The target was a DUF1311 domain-containing protein from Rhodobacterales, possibly a single domain of it.

Target sequence: MKGLWAVLLLIVPMPAVAQEWDCTDFAALPQQGINACLAEEYARVDAELNAVYQSVLADAQGAMPDLIRTAQRAWIPFRDAACEAEAEFMRGAPAEAALRLSCLIRLTETRTDELGYLDHGE

Starting nanobody, numbered sequentially along the chain: EVQLVESGGGLVQAGGSLRLSCVASGISLAFFPTAWYRQPPGNERDWVATILGQSPKYADSVKGRFTVSRDNAKNTLYLQMNSLEPEDTATYYCWDMRFLIWGQGTLVTVSS

Predicted starting complex, target first:
């Protein structure tokens, strides 16, 4: 008989305070601040993509939901690979993450627009 | 050598328009974050506009009057300034996020 596993829940305190950056003036930020502000923007545009994606799926009929899901599943690894290639221009430099995030923001905004075209029932 | 060169500044009357250009050499501006800043006489440099992804962002003081755009074929960033006010008088600079570099600036003077 296997013994009872007592899993100790290690409560790792998450940092309660995130560093606040003024994201209006990128040139006044250290690289860590630039990266944090871009990550914040990426989170916003990613959330918008997911909202549009769910709305388009909810309205889609027939074969369209499966086709849209298939396209999105192919798009995700394309996005990641394309942005890794763009970040290569600054490989090992402090700006590498900023380039990757800038590419992710751009491709995600573009994808949101493309999915919006599919929201037309006409 | 990586350089940013601004041009298009000059003297214009209030209510007028100007288009500033920032030409890059040694780097491509295509699809990378770039920004416009301005320094009013005797004051610190202020943020004006950023082109980031496909969504330009603007300082509240210029929103609706200024438009940032980019022409990748000419490797040029533009700032279209309409409805100019005397408070827009400044030296205008472009800035590149990748190399953290500045252009030399172009002076805009808006007279009453």
């Amino acid at each position: 008989m296997k013994g009872l596993w007592a899993v100790l829940l290690l409560i790792v305190p998450m940092p309660a305070v995130a560093q606040e950056w003024d994201c209006t003036d990128f040139a006044a930020l250290p690289q860590q601040g630039i990266n944090a502000c871009l990550a914040e923007e990426y989170a916003r545009v990613d959330a918008e993509l997911n909202a549009v994606y769910q709305s388009v799926l909810a309205d889609a009929q027939g074969a369209m939901p499966d086709l849209i899901r298939t396209a999105q599943r192919a798009w995700i690894p394309f996005r990641d690979a394309a942005c890794e290639a763009e970040a290569e221009f600054m490989r090992g430099a402090p700006a590498e993450a900023a380039l990757r995030l800038s590419c992710l923001i751009r491709l995600t905004e573009t994808r949101t627009d493309e999915l919006g075209y599919l929201d037309h029932g006409e | 050598e990586v350089q940013l060169v601004e041009s298009g500044g000059g003297l214009v009357q209030a209510g007028g328009s100007l288009r500033l250009s920032c030409v890059a050499s040694g780097i491509s501006l295509a699809f990378f974050p770039t920004a416009w800043y301005r320094q009013p006489p005797g004051n610190e440099r202020d943020w004006v506009a950023t082109i980031l992804g496909q969504s330009p962002k603007y300082a509240d003081s210029v929103k609706g009057r200024f438009t940032v755009s980019r022409d990748n074929a000419k490797n040029t960033l533009y700032l279209q300034m309409n409805s100019l006010e005397p408070e827009d008088t400044a030296t205008y600079y472009c800035w590149d996020m990748r190399f953290l570099i500045w252009g030399q600036g172009t002076l805009v003077t808006v007279s009453s």

All structures and outcomes described here came from computation, and none was measured in an experiment.

Round 1 changed L to I at binder position 52, in CDR2, and the mutation was predicted to be tolerated. Leucine had packed against the target's L38, E41 and I105. Isoleucine, which is the same size but branches closer to the backbone, kept I105 and traded the other contacts for F26. Elsewhere, binder S55 gained a hydrogen bond to target R44, while binder P33 and R98 lost their packing on target S102 and L99, respectively. Gains and losses apparently balanced, and the starting design remained the running best.

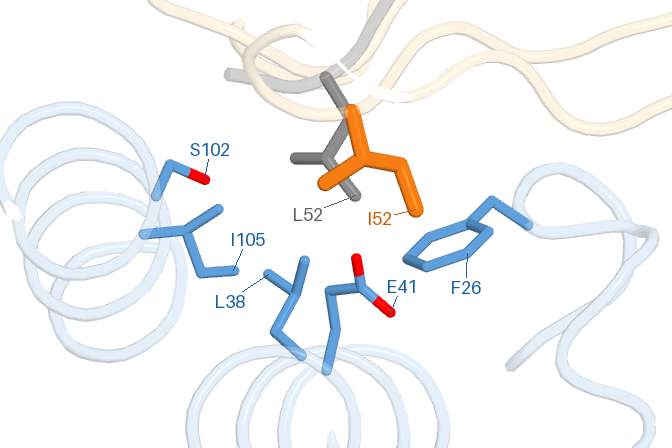
L to I at binder position 52, with the old side chain in gray, the new one in orange and target residues F26, L38, E41, S102 and I105 in blue. Dashes in these pictures mark polar contacts in a single prediction; the discussion ignores those that don't recur across predictions.

In round 2, L to V at position 52 ranked lower than the running best. The complex could not be modelled with confidence, so there were no new contacts to compare. Valine is one carbon smaller than leucine or isoleucine, and it may have been too short to fill the largely hydrophobic space by target L38 and I105. Leucine stayed.

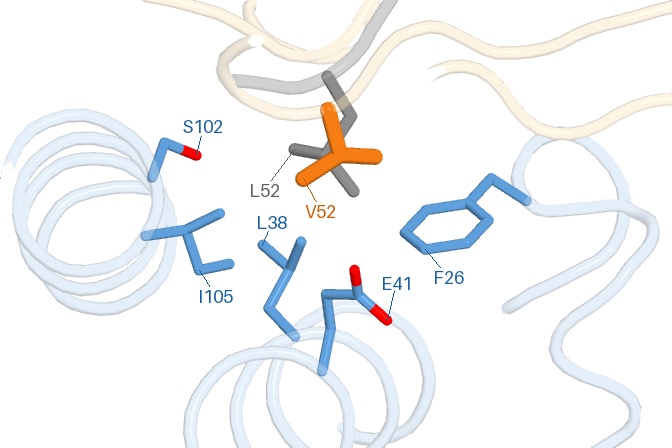
L to V at binder position 52, with target F26, L38, E41, S102 and I105.

Round 3 made the neighboring CDR2 mutation G to I at position 53, which came out behind in the prediction and was dropped. Glycine had only grazed the target's I105, R106 and E109, and the mutant gave no reliable binding pose. A lightly touching glycine does not always mark room to spare: it may let a loop lie close to a helix, or adopt a bend that a branched residue resists.

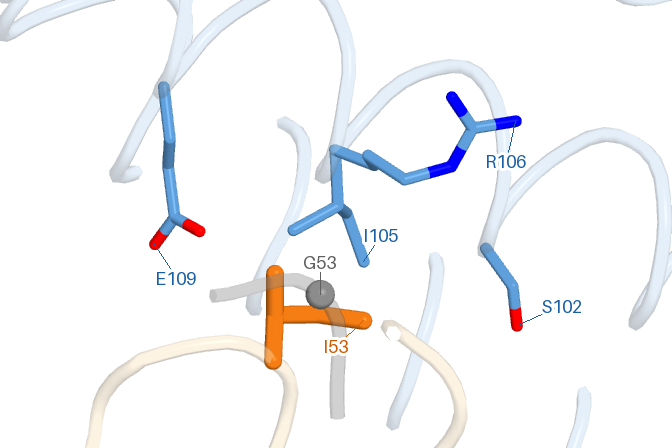
G to I at binder position 53, beside target S102, I105, R106 and E109.

P to L at position 33, in CDR1, was predicted to be tolerated in round 4. Proline had rested against target S102, whereas leucine packed on the aromatic ring of target F26. One contact replaced another with no net benefit, and proline was retained.

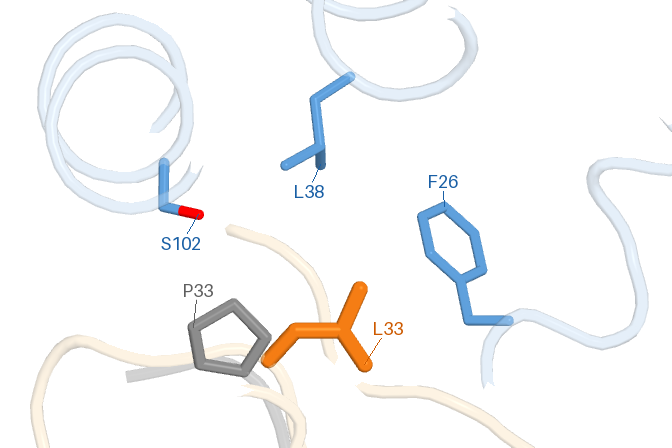
P to L at binder position 33, with target F26, L38 and S102.

Round 5 tested S to T at position 55, in CDR2, and the design ranked level with the running best. Both residues carry a hydroxyl group, and both formed a hydrogen bond to target E109. Threonine's extra methyl group seemed to make little difference, and the mutation was not carried forward.

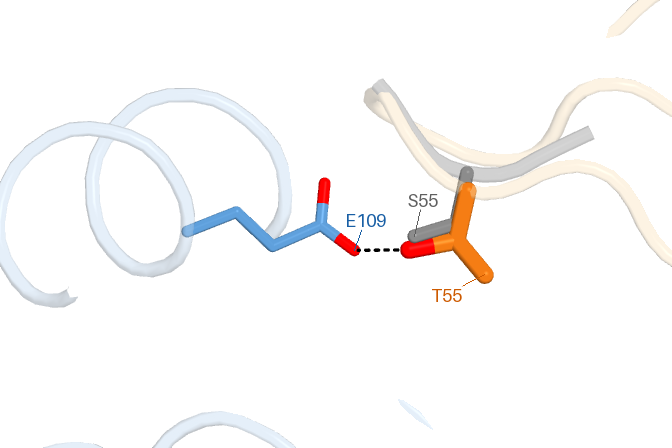
S to T at binder position 55, with target E109.

Round 6 combined G to R at position 53 with Q to N at position 54, and the pair was predicted to be severely damaging. Binder Q54 had made hydrogen bonds to target T110 and, through its backbone, to target E109. No trustworthy pose emerged for the mutant. Arginine may have crowded the glycine site, and the shorter asparagine may have fallen short of T110, but their effects could not be separated. Both were discarded.

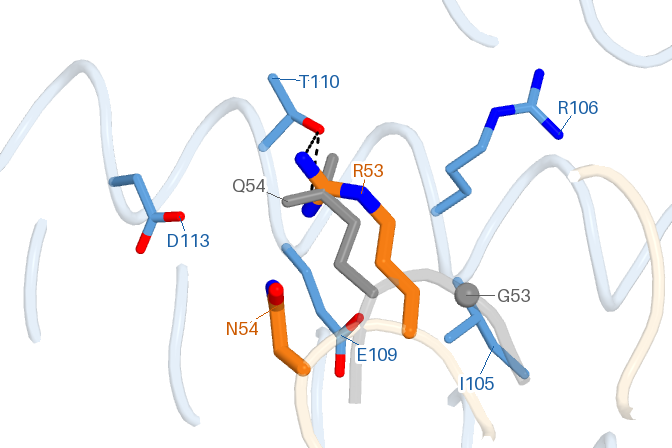
G to R at binder position 53 and Q to N at position 54, with target I105, R106, E109, T110 and D113.

In round 7, F to L at position 31, in CDR1, together with L to I at position 52, came out ahead in the prediction. Phenylalanine had packed on target R106, while the smaller leucine only brushed target E86, L99, S102 and R106. Binder I52 again packed on target F26 and I105. Binder P33 shifted from target S102 to F26, and binder R98 lost its packing on target L99.

Because isoleucine alone had been neutral, the gain probably depended on L31, either by itself or in partnership with I52. The contacts offered no clear explanation for it. The double mutant became the running best.

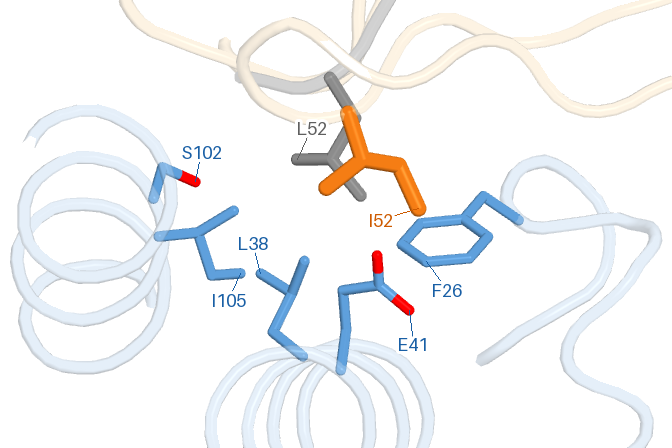
L to I at binder position 52, one of this round's two mutations, with target F26, L38, E41, S102 and I105.

Round 8 paired F to S at position 32, in CDR1, with K to L at position 57, in CDR2, and the design ranked far lower. Binder F32 had packed on target L99. Binder K57 had formed a salt bridge with target E41, although it also lay near the like-charged target R44. The mutations removed an aromatic ring and a positive charge at once, and the binder could no longer be placed with confidence. Either loss might have been responsible, and neither mutation was kept.

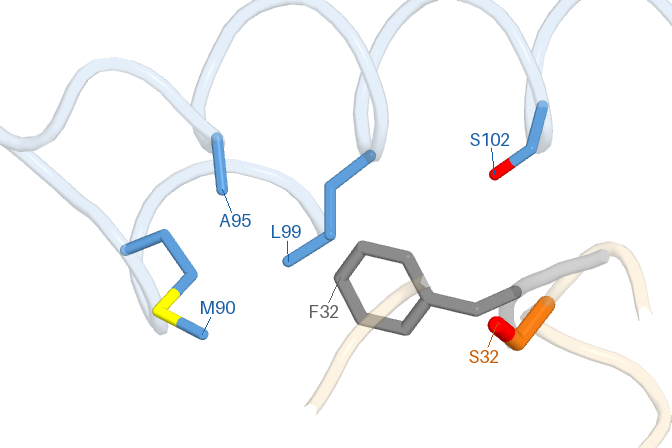
F to S at binder position 32, one of this round's two mutations, with target M90, A95, L99 and S102.

Q to S at position 54 was predicted to be damaging in round 9. Serine preserved the backbone hydrogen bond to target E109, which does not need a particular side chain. It lost glutamine's packing on E109 and the hydrogen bond to target T110, presumably for lack of reach. The close approach of like charges between binder K57 and target R44 also disappeared, but any relief was not enough. Glutamine stayed.

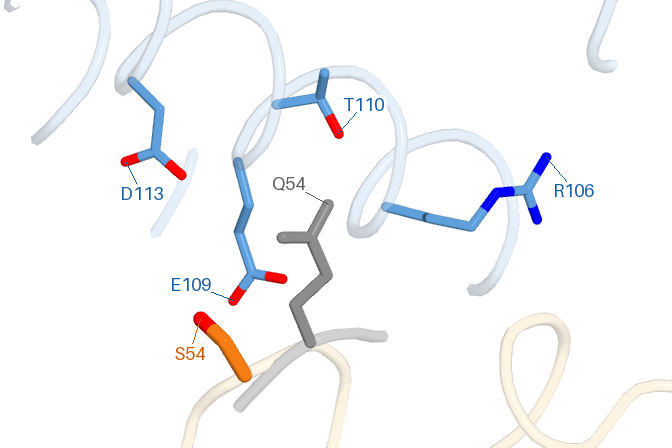
Q to S at binder position 54, with target R106, E109, T110 and D113.

Round 10 changed L to Q at position 100, in CDR3, and was predicted to be advantageous. Leucine had made no consistent contact with the target. Glutamine lightly touched target Q31 and I34, and nearby binder M97 gained packing on target L38. A polar residue may have suited this edge of the interface better, or helped the loop settle against the target. The design became the running best, carrying L31, I52 and Q100.

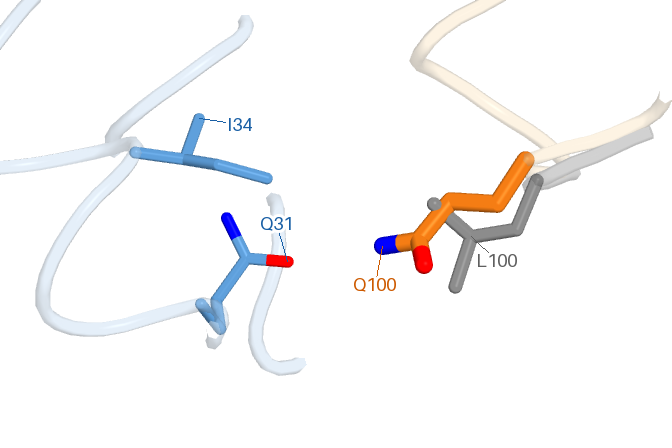
L to Q at binder position 100, with target Q31 and I34.

Round 11 applied Q to S at position 54 to this new running best, and it ranked lower. Here glutamine had also made a hydrogen bond to the backbone of target R106, in addition to its contacts with target E109 and T110. Serine retained only the backbone hydrogen bond to E109 and was rejected. The same result in two backgrounds strengthened the inference that this position benefited from a long polar side chain.

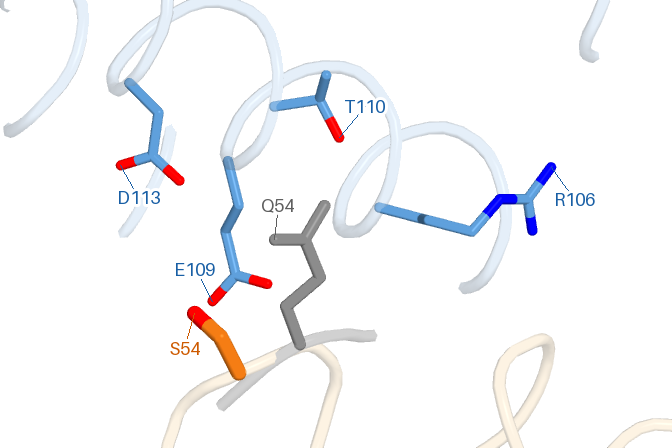
Q to S at binder position 54 in the design carrying Q100, with target R106, E109, T110 and D113.

In round 12, P to G at position 33 left the ranking essentially unchanged. Proline had by then been only in light contact with target F26, L38 and S102, and glycine made no lasting contact. Meanwhile binder I52 gained packing on target L38, and binder Q100 formed a hydrogen bond to target Q31. As leucine had also been tolerated, position 33 appeared to demand little of its side chain. The running best kept proline.

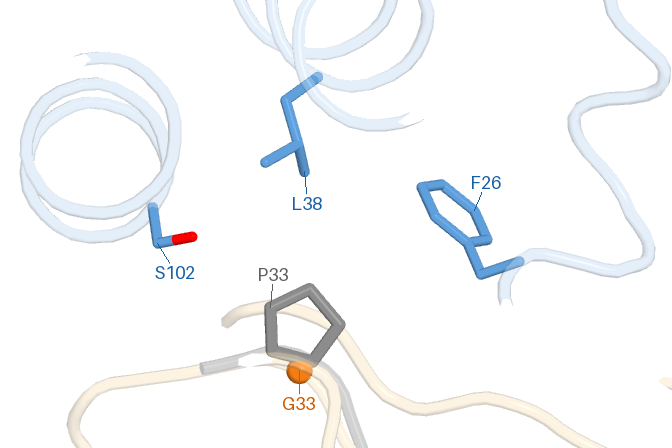
P to G at binder position 33, with target F26, L38 and S102.

Round 13 introduced I to R at position 52, which came out far behind in the prediction. Isoleucine had packed on target F26, E41 and I105, and the arginine variant yielded no dependable pose. Although the acidic E41 might have offered a salt bridge, the surroundings were mostly hydrophobic and probably could not accommodate a long, charged side chain. Isoleucine stayed.

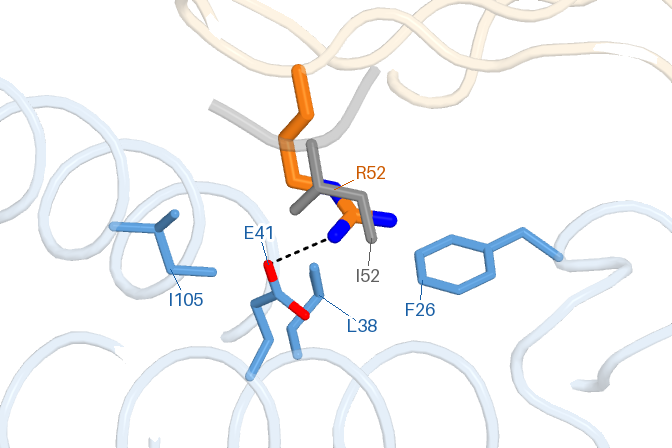
I to R at binder position 52, with target F26, L38, E41 and I105.

Round 14 joined G to N at position 53 with W to D at position 95, in CDR3, and the design ranked much lower. Glycine had lain lightly against target I105, R106 and E109, and tryptophan had packed on target F26 and A27. The mutant's placement on the target was uncertain. Asparagine added bulk where isoleucine had already fared poorly, while aspartate put a small charged group by a nonpolar patch. Both were plausible causes, and both were dropped.

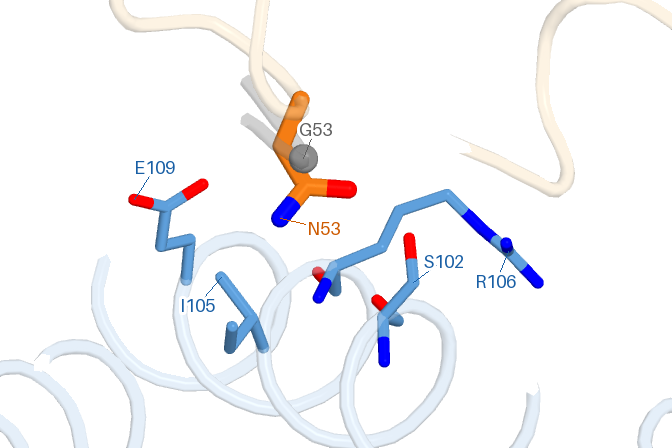
G to N at binder position 53, one of this round's two mutations, with target S102, I105, R106 and E109.

R to I at position 98, in CDR3, was predicted to be strongly advantageous in round 15. Arginine had packed on target M90 alone, whereas isoleucine packed on the target's M90, A98 and L99. These residues form a nonpolar patch, which likely suited a compact hydrocarbon side chain better than a flexible, charged one. CDR1 made new contacts as well: binder L31 packed on target E86 and formed a backbone hydrogen bond to target S102, on which binder P33 also packed. This design became the running best.

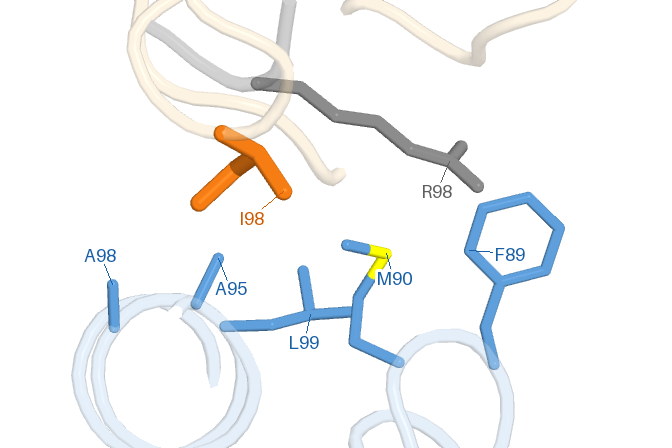
R to I at binder position 98, with target F89, M90, A95, A98 and L99.

In round 16, W to L at position 95 was predicted to be highly damaging and was not kept. Leucine held on to target A27 but lost tryptophan's packing on target F26. Binder W47 also lost its packing on target D25, and binder M97 its packing on target I34 and L38. Binder Q100 gained packing on target I34 and hydrogen bonds to the backbone of target F26 and L29, but these did not compensate. Hydrophobicity alone seemed insufficient here, and the broad tryptophan ring probably supported the contacts around it.

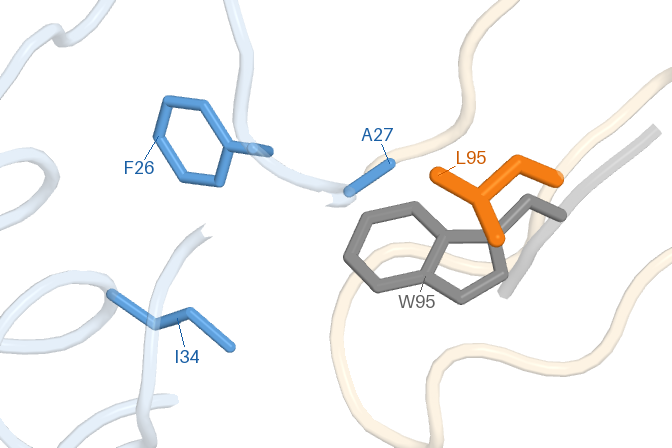
W to L at binder position 95, with target F26, A27 and I34.

The best design overall was the one from round 15, with F to L at position 31, L to I at position 52, R to I at position 98 and L to Q at position 100. It ranked far higher than the starting nanobody, and its interface was predicted with confidence.

Final sequence: EVQLVESGGGLVQAGGSLRLSCVASGISLALFPTAWYRQPPGNERDWVATIIGQSPKYADSVKGRFTVSRDNAKNTLYLQMNSLEPEDTATYYCWDMIFQIWGQGTLVTVSS

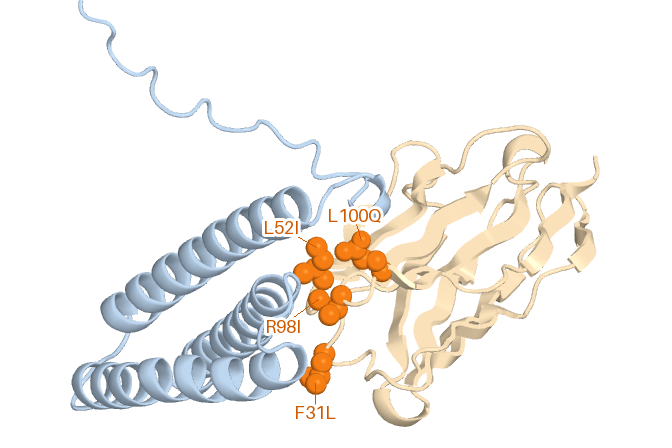
The whole final complex, with the target in pale blue, the binder in pale orange and the side chains that differ from the start as orange spheres.

Taken together, the predictions favored a binder that covered this target's nonpolar surfaces with side chains of matching size. They favored tryptophan at binder position 95 against target F26 and A27, leucine or isoleucine at 52 near target I105, and isoleucine at 98 against target M90, A98 and L99. Binder F32, M97 and F99 extended this packing, and framework residues Y37, W47 and W102 met the target's T24 to A27 stretch, although none of these was tested alone.

Among polar contacts, the predictions favored glutamine at binder position 54 for target E109 and T110, serine or threonine at 55 for target E109, and glutamine at 100 near target Q31. The best design also retained the salt bridge between binder K57 and target E41. Leucine was preferred at 31 in the company of I52, and position 33 was permissive. The changes predicted to be worth avoiding were a smaller or charged residue at 52, a side chain in place of glycine at 53, a shorter residue at 54, the loss of tryptophan at 95, and the joint removal of F32 and K57.